# A minibinder on the surface of an RNase P protein

The target is the protein component of ribonuclease P from Candidatus Woykebacteria.

Target sequence: MLPKQNRLNLAKFFPIFKKYAYAQKTPLFTLLWKTKVDYEYPRIGFVVSNKIGKAVVRNRIRRILREVVRESLGDLQPKLDLIIIANFKTGQANFEQLKTMYTPTLERICSKIKQ

Starting minibinder: DDRPIDVTLTEEQMEDLLVLVADAEYEEGIDEPWSDFFYPYGYENGRFRLRLAGLAARIYREHLA

Computed backbone of the complex, before any changes:
């Protein structure tokens, strides 16, 4: 589980659509992000649809994605909101596949933010 | 049909819509900002009020309407 200060729920992300949330797509998930938000910590949310599978499968994917993100928390800047949207194919993924895809994707996002 | 539509969605429906739009965006090679698809104007007691346009309106009509 992420620390409470780093948790973003859907309701808090909702107004961010008005502020031009950006998307970075991959075969397994899409990252939506927004910077310069009114919160001093990076906040991360996870969206996993009922269509991905049974509750056991969905909870496993949430847990894996949280752990992948937890390893990166030290690299995330303040005032960043990030939502990870799991693709239907994520139900078949393991930790290594998700980490291997997430790490370069985060690097691309961080590079865009520093510009 | 991608004409704009005003909807009220539960949290579960909003999650489903986000996943469906993301998947469609990837499969169709769409590279437009999500601010062109989603126009939120309210949230209360787990219900989202928003206008959907373009891809989001189409996906809503195909899967959730």
């Amino acid at each position: 589980m992420l620390p409470k200060q780093n948790r973003l729920n859907l309701a808090k992300f909702f107004p961010i659509f008005k502020k031009y949330a950006y998307a970075q797509k991959t075969p397994l998930f899409t990252l939506l992000w927004k910077t310069k938000v009114d919160y001093e910590y990076p906040r991360i949310g996870f969206v996993v649809s009922n269509k991905i599978g049974k509750a056991v499968v969905r909870n496993r994917i949430r847990r894996i994605l949280r752990e992948v993100v937890r390893e990166s928390l030290g690299d995330l800047q303040p005032k960043l909101d990030l939502i990870i949207i799991a693709n239907f194919k994520t139900g078949q993924a393991n930790f290594e596949q998700l980490k291997t895809m997430y790490t370069p994707t985060l690097e691309r996002i961080c590079s865009k933010i520093k510009q | 049909d991608d004409r704009p539509i005003d909807v009220t969605l539960t949290e579960e429906q909003m999650e489903d819509l986000l996943v469906l739009v993301a998947d469609a965006e990837y499969e169709e090679g769409i590279d437009e900002p999500w601010s062109d698809f989603f126009y939120p104007y309210g949230y209360e007691n787990g219900r989202f009020r928003l206008r959907l346009a373009g891809l989001a309106a189409r996906i809503y009509r195909e899967h959730l309407a």

The site centres on the target's strands, which present K25, T30, L32, V47 and I85. Helical A11 and F14 form one flank, and N50, K51 and F88 the other. The 65-residue binder lays its first helix across the strands, runs a loop past target K25, and brings its own strands against the F14 flank.

All structures and changes in binding described here are computer predictions, not laboratory measurements. Each mutant is made from, and compared with, the current lead, the best design up to that point.

## The first helix and the edge around target K25

The mutation E25R replaces a binder glutamate that rests against target K25. Predicted affinity falls, and the starting design remains the lead. The arginine cannot be placed reliably, but a positive charge in place of a negative one beside a lysine suggests repulsion.

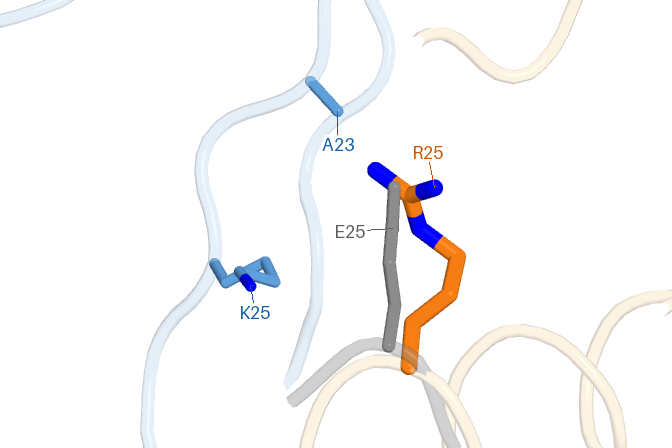
E25R beside target A23 and K25, with the old side chain in gray, the new one in orange and target residues in blue. Only one of the repeated predictions is pictured each time, with dashes for its possible hydrogen bonds; the text goes by what most predictions agree on, which may be fewer bonds.

The next mutant combines E12L and V19Q. Binder E12 hydrogen-bonds to target N50, while V19 nestles against target S49, I85 and F88. The pair ranks lower, and its position on the target is uncertain. Leucine cannot make the side-chain hydrogen bond, and glutamine brings a polar amide into a largely nonpolar spot, so either could be responsible.

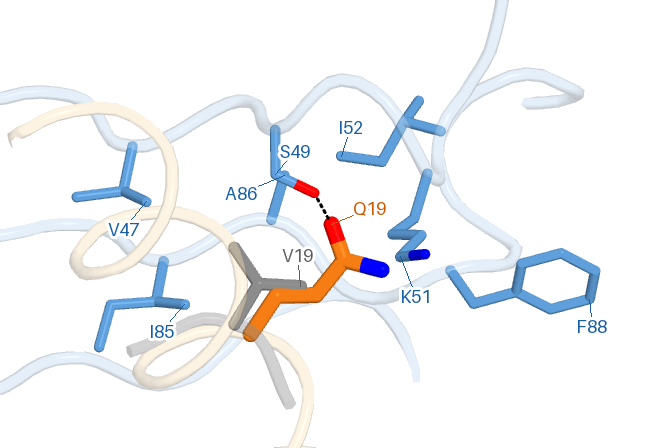
V19Q among target V47, S49, I85 and F88.

D31N alters a loop aspartate that forms a salt bridge with target K25, and its companion Y43A trims a strand tyrosine lying on target A11. Computed binding goes down sharply. No dependable complex emerges; the lost charge, the lost ring or both may matter.

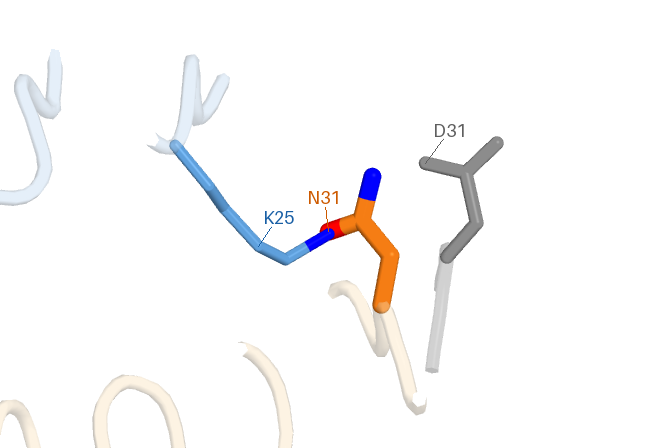
D31N near target K25, overlaid on the earlier design's pose.

A22S and D23T change adjacent helix positions. Binder A22 only grazes target T30 and I85, whereas D23 hydrogen-bonds to target N87 and leans on F88. This mutant is predicted to bind more tightly and becomes the current lead.

S22 now hydrogen-bonds to target T30 and sits against I85, while T23 keeps the contact with target F88 but gives up the bond to N87. Elsewhere, binder L18 reaches target I85, binder V19 reaches target I52, and binder E25 forms a salt bridge with target K25, which Y26 stops touching. A small hydroxyl plausibly suits the space beside T30, though the two mutations cannot be credited separately.

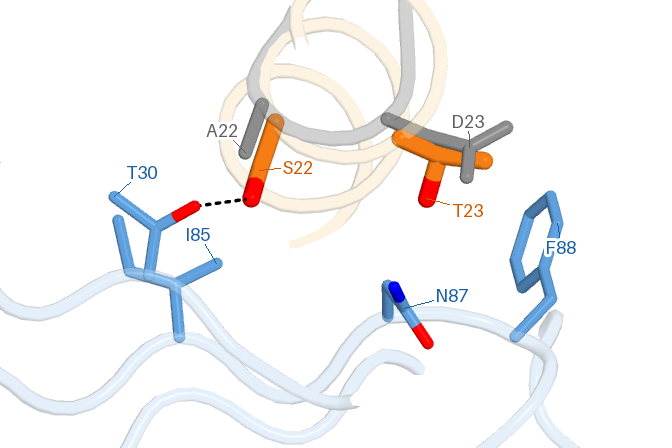
A22S and D23T with target T30, I85, N87 and F88.

E25W replaces the glutamate that now both touches target K25 and pairs with its charge. Predicted affinity rises, and the tryptophan is carried forward. Its ring spreads over target A23, K25 and T30, and a backbone hydrogen bond links the residue to K25. Binder D31 loses its salt bridge to that lysine, but Y26 regains contact with it, binder E27 pairs with target K89, and binder M14 meets target F17. The patch seems to reward broad coverage, including of the lysine's hydrocarbon stem, more than charge pairing.

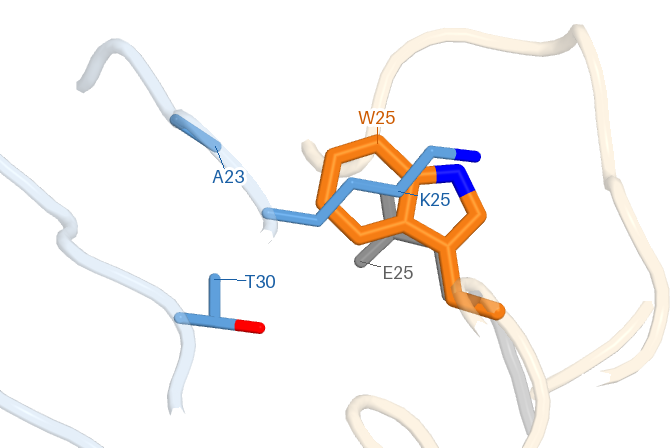
E25W against target A23, K25 and T30.

## The binder's loop and strands, and the helix beside them

W34F shrinks a loop tryptophan that covers target A23, L32 and I85. Computed binding is essentially unchanged, so the current lead keeps W34. Phenylalanine loses A23 but holds L32 and I85, which suggests that a smaller aromatic ring is enough for this hydrophobic patch.

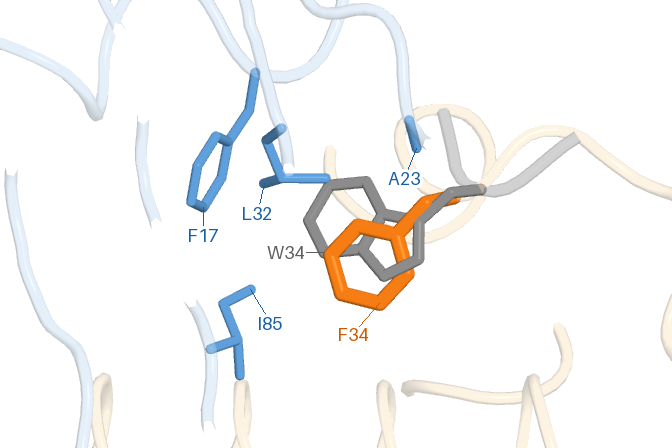
W34F with target F17, A23, L32 and I85.

On the binder's third strand, F48M comes with R49I. F48 lies against target L10, A11 and F14, while R49 just brushes F14. The mutant ranks far lower and has no well-defined placement. A flexible methionine may substitute poorly for the flat ring, although removing the arginine could also disturb the binder's own strand.

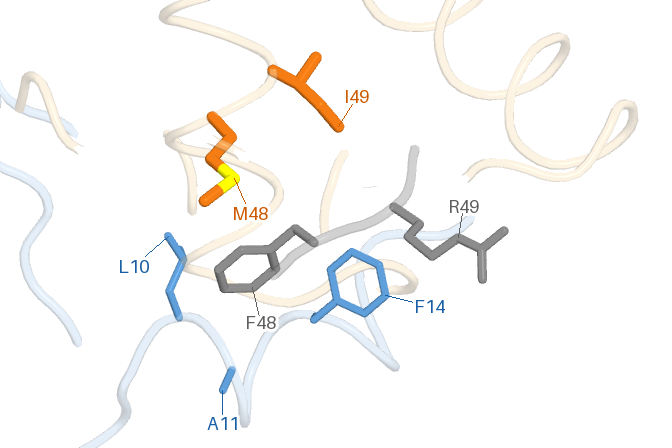
F48M and R49I near target L10, A11 and F14, superimposed on the earlier design's pose.

S22D is paired with S35R. In the current lead, binder S22 rests on target I85, and loop residue S35 scarcely reaches target K18. Predicted affinity falls steeply.

The new contacts look attractive and do not explain the result. D22 forms a salt bridge with target K25, hydrogen-bonds to T30 and stays on I85, while R35 lies along target K18 and A21. However, binder L18 and V19 lose target I85 and I52 respectively, and binder D16 trades contact with target K51 for a hydrogen bond to the backbone of N50. One possibility is that stripping water from a carboxylate beside I85 costs more than its new partners repay.

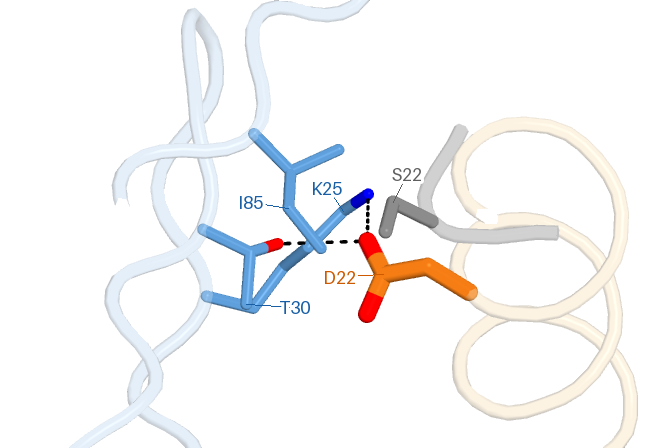
S22D with target K25, T30 and I85.

Another mutant joins E12L to P40E, changing the hydrogen-bond partner of target N50 and a strand proline seated on target F14 and F17. It is predicted to bind far more weakly, and its contacts cannot be trusted. A carboxylate is probably a poor neighbour for those phenyl rings, but the missing bond to N50 may contribute too.

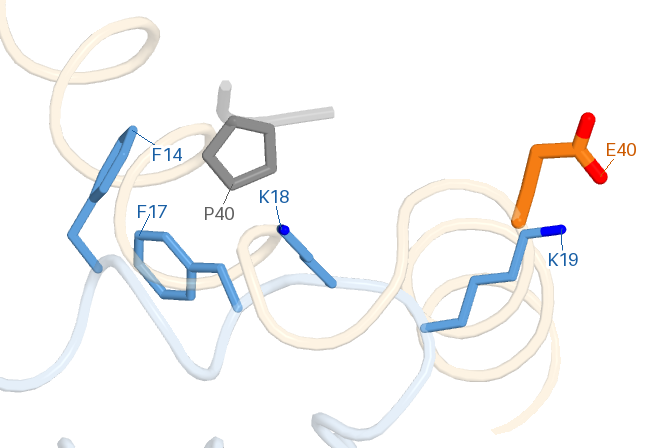
P40E near target F14, F17 and K18, laid over the earlier design's pose.

W25F reduces the ring that spans target A23, K25 and T30, and R49Q changes the arginine at the fringe of target F14. Together they are expected to reduce affinity greatly. With no reliable complex, the cause remains open: phenylalanine may cover too little of the patch, or binder R49 may matter in a way its slight contact does not reveal.

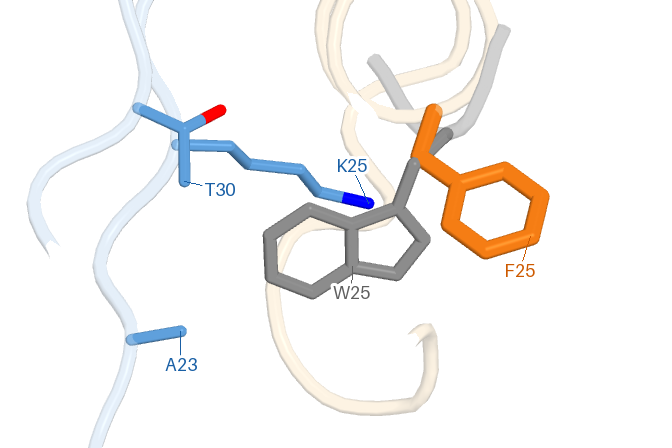
W25F beside target A23, K25 and T30, shown in the earlier design's pose.

## Packing across the sheet and its aromatic flanks

V19W enlarges a valine surrounded by target V47, S49, I52 and F88, while P40V replaces the proline on target F14 and F17. Computed binding goes down. W19 keeps target S49, I52 and F88 and adds K51 and N87, but leaves V47. V40 retains the proline's partners, and binder F48 slips off target A11. The bulky indole may keep the helix from seating as well, though an effect of V40 cannot be excluded.

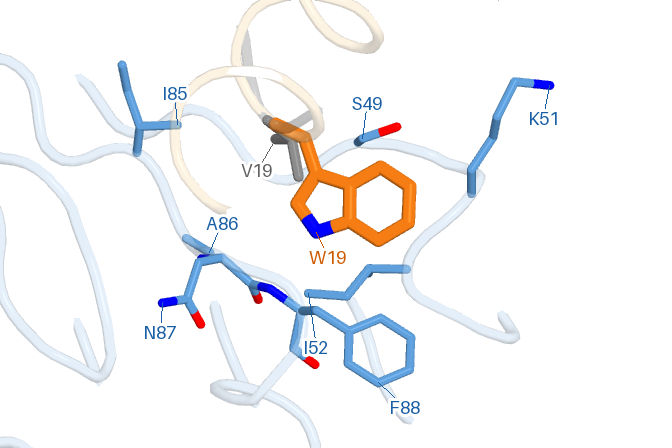
V19W among target S49, K51, I52, N87 and F88.

L18Y and F48M alter two hydrophobic contacts: binder L18 on target F17, V47 and I85, and binder F48 on target L10, A11 and F14. The mutant ranks far below the current lead, without a credible binding geometry. Tyrosine may be too large and polar for the leucine's niche, and the ring at position 48 is again missing.

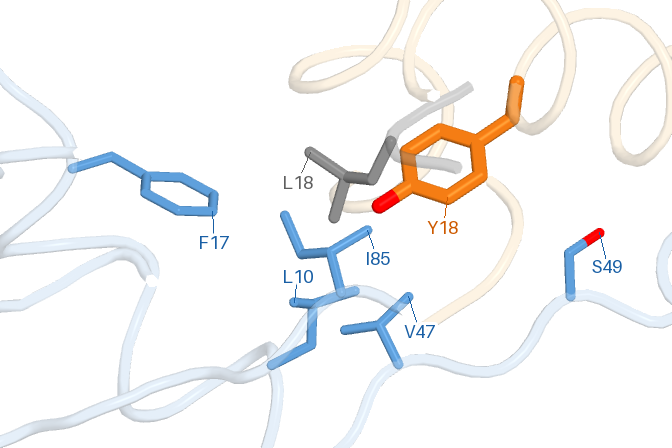
L18Y near target F17, V47 and I85, overlaid on the earlier design's pose.

L20F and P40Y put an aromatic ring on each flank. Beforehand, binder L20 touches target F88, and P40 sits on target F14 and F17. Predicted affinity rises, and both mutations pass into the current lead.

F20 lies against target K51 as well as F88, while Y40 keeps target F14 and exchanges F17 for P15. Binder V19 also gains target N87, and binder W34 gains target T30. Broad rings probably complement the target's phenylalanines and the nonpolar parts of the neighbouring lysine and proline, but the share of each mutation is unknown.

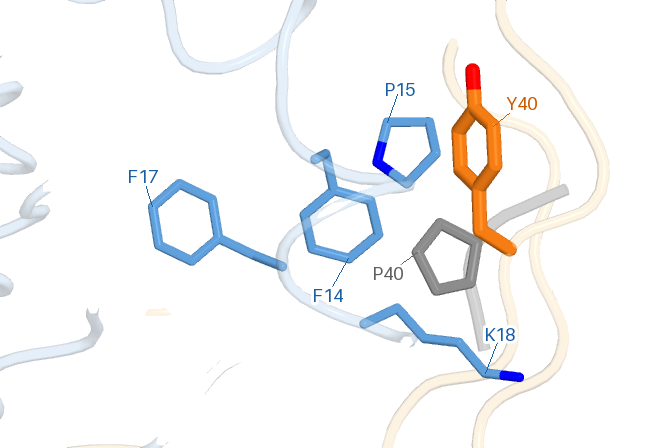
P40Y with target F14, P15, F17 and K18.

M14F and E15Y change a methionine touching target F14 and a glutamate touching target V47. The ranking holds about level, and neither is adopted. The new phenylalanine keeps the methionine's partner, and the tyrosine reaches target L10 in addition to V47. These positions appear to have room for rings without gaining from them, at least as a pair.

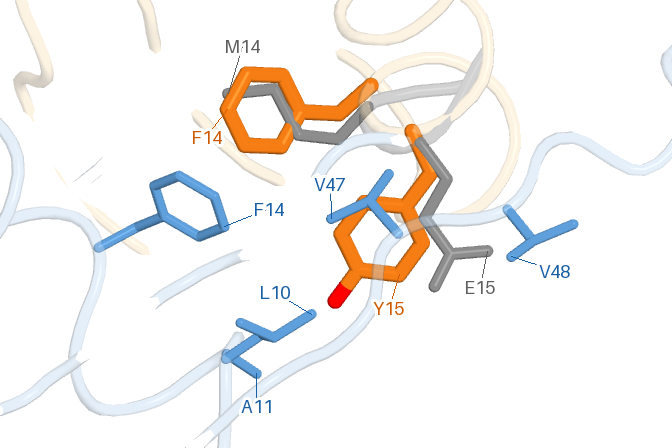
M14F and E15Y beside target L10, F14 and V47.

## The rims near target N50 and A11

E12A removes the carboxylate that hydrogen-bonds to target N50, and V19T puts a hydroxyl on a side chain lodged against target S49, N87 and F88. Computed binding drops a long way, leaving no trustworthy pose. Threonine is nearly the shape of valine, so any cost at position 19 likely comes from polarity; it cannot be separated from the loss at position 12.

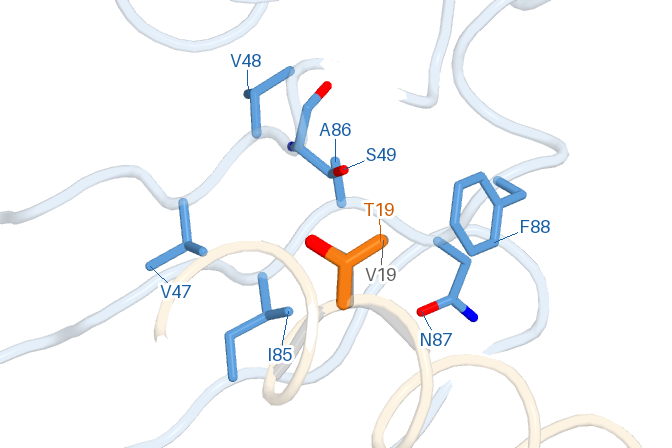
V19T among target S49, N87 and F88, superimposed on the earlier design's pose.

F48A, made alone, removes a ring that in the current lead rests on target A11. The mutant is predicted to bind much more weakly and cannot be placed with confidence. So modest a contact hardly accounts for the loss, which suggests that F48 also supports the binder's fold or holds its strands in position.

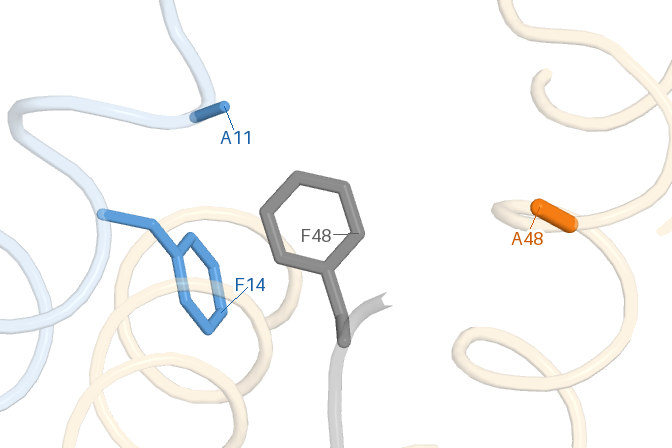
F48A near target A11 and F14, shown in the earlier design's pose.

F20M is combined with T23I. Binder F20 covers target K51 and F88, while T23 now touches target N87 and F88 and hydrogen-bonds to the backbone of F88. Predicted affinity falls heavily, and the new contacts are uncertain. Isoleucine lacks threonine's hydroxyl and methionine lacks a flat face, so both could loosen the hold around F88.

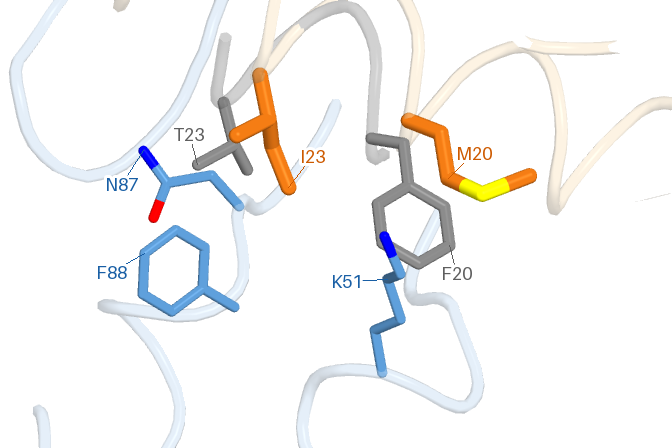
F20M and T23I with target K51, N87 and F88.

D16W replaces an aspartate that hydrogen-bonds to target S49 and forms a salt bridge with K51, and Y43R replaces the tyrosine on target A11. The pair ranks far lower, with no convincing complex. Tryptophan cannot pair with the lysine's charge, and arginine may suit a small nonpolar patch poorly; either could explain the decline.

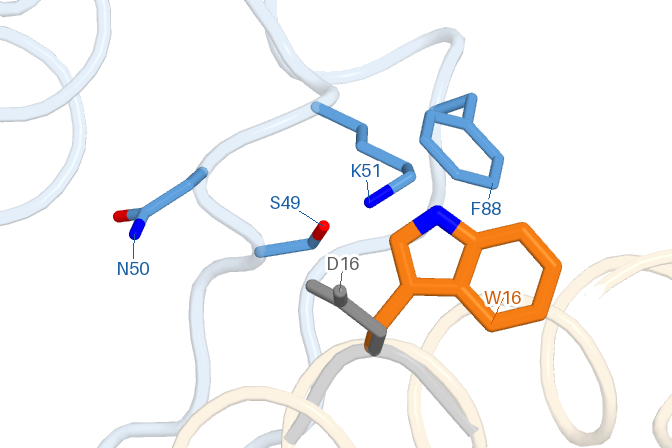
D16W near target S49, N50 and K51, laid over the earlier design's pose.

## The whole interface

The best design carries L20F, A22S, D23T, E25W and P40Y. It ranks far higher than the starting binder, and its interface is modelled with confidence.

Final sequence: DDRPIDVTLTEEQMEDLLVFVSTAWYEEGIDEPWSDFFYYYGYENGRFRLRLAGLAARIYREHLA

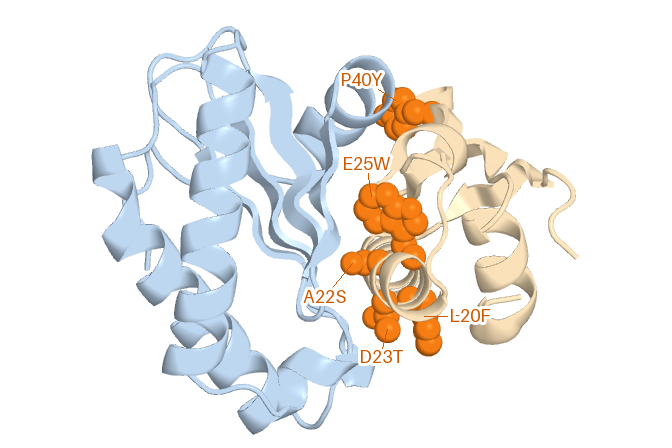
The final complex, with the target in pale blue, the binder in pale orange and the side chains that differ from the start as orange spheres.

The predictions favor a binder helix with compact side chains at its centre: nonpolar L18 on target V47 and I85, and V19 against target S49 and F88. Beside them they favor small neutral hydroxyls, S22 for target T30 and N87 and T23 for the backbone of target F88. Aromatic residues surround this core. Single mutations support tryptophan at binder position 25 and phenylalanine at 48, and show that either ring serves at 34. F20 and Y40 are favored as a pair.

The case for keeping binder E12 and D16 at the polar rim of target S49, N50 and K51 rests on combined mutations, as does that for L18, V19, Y43 and R49. The predictions argue directly against arginine at 25 and alanine at 48, and more tentatively against negative charge at 22 or 40 and added bulk or polarity at 18 or 19. On this surface, a close fit is expected to count for more than additional salt bridges.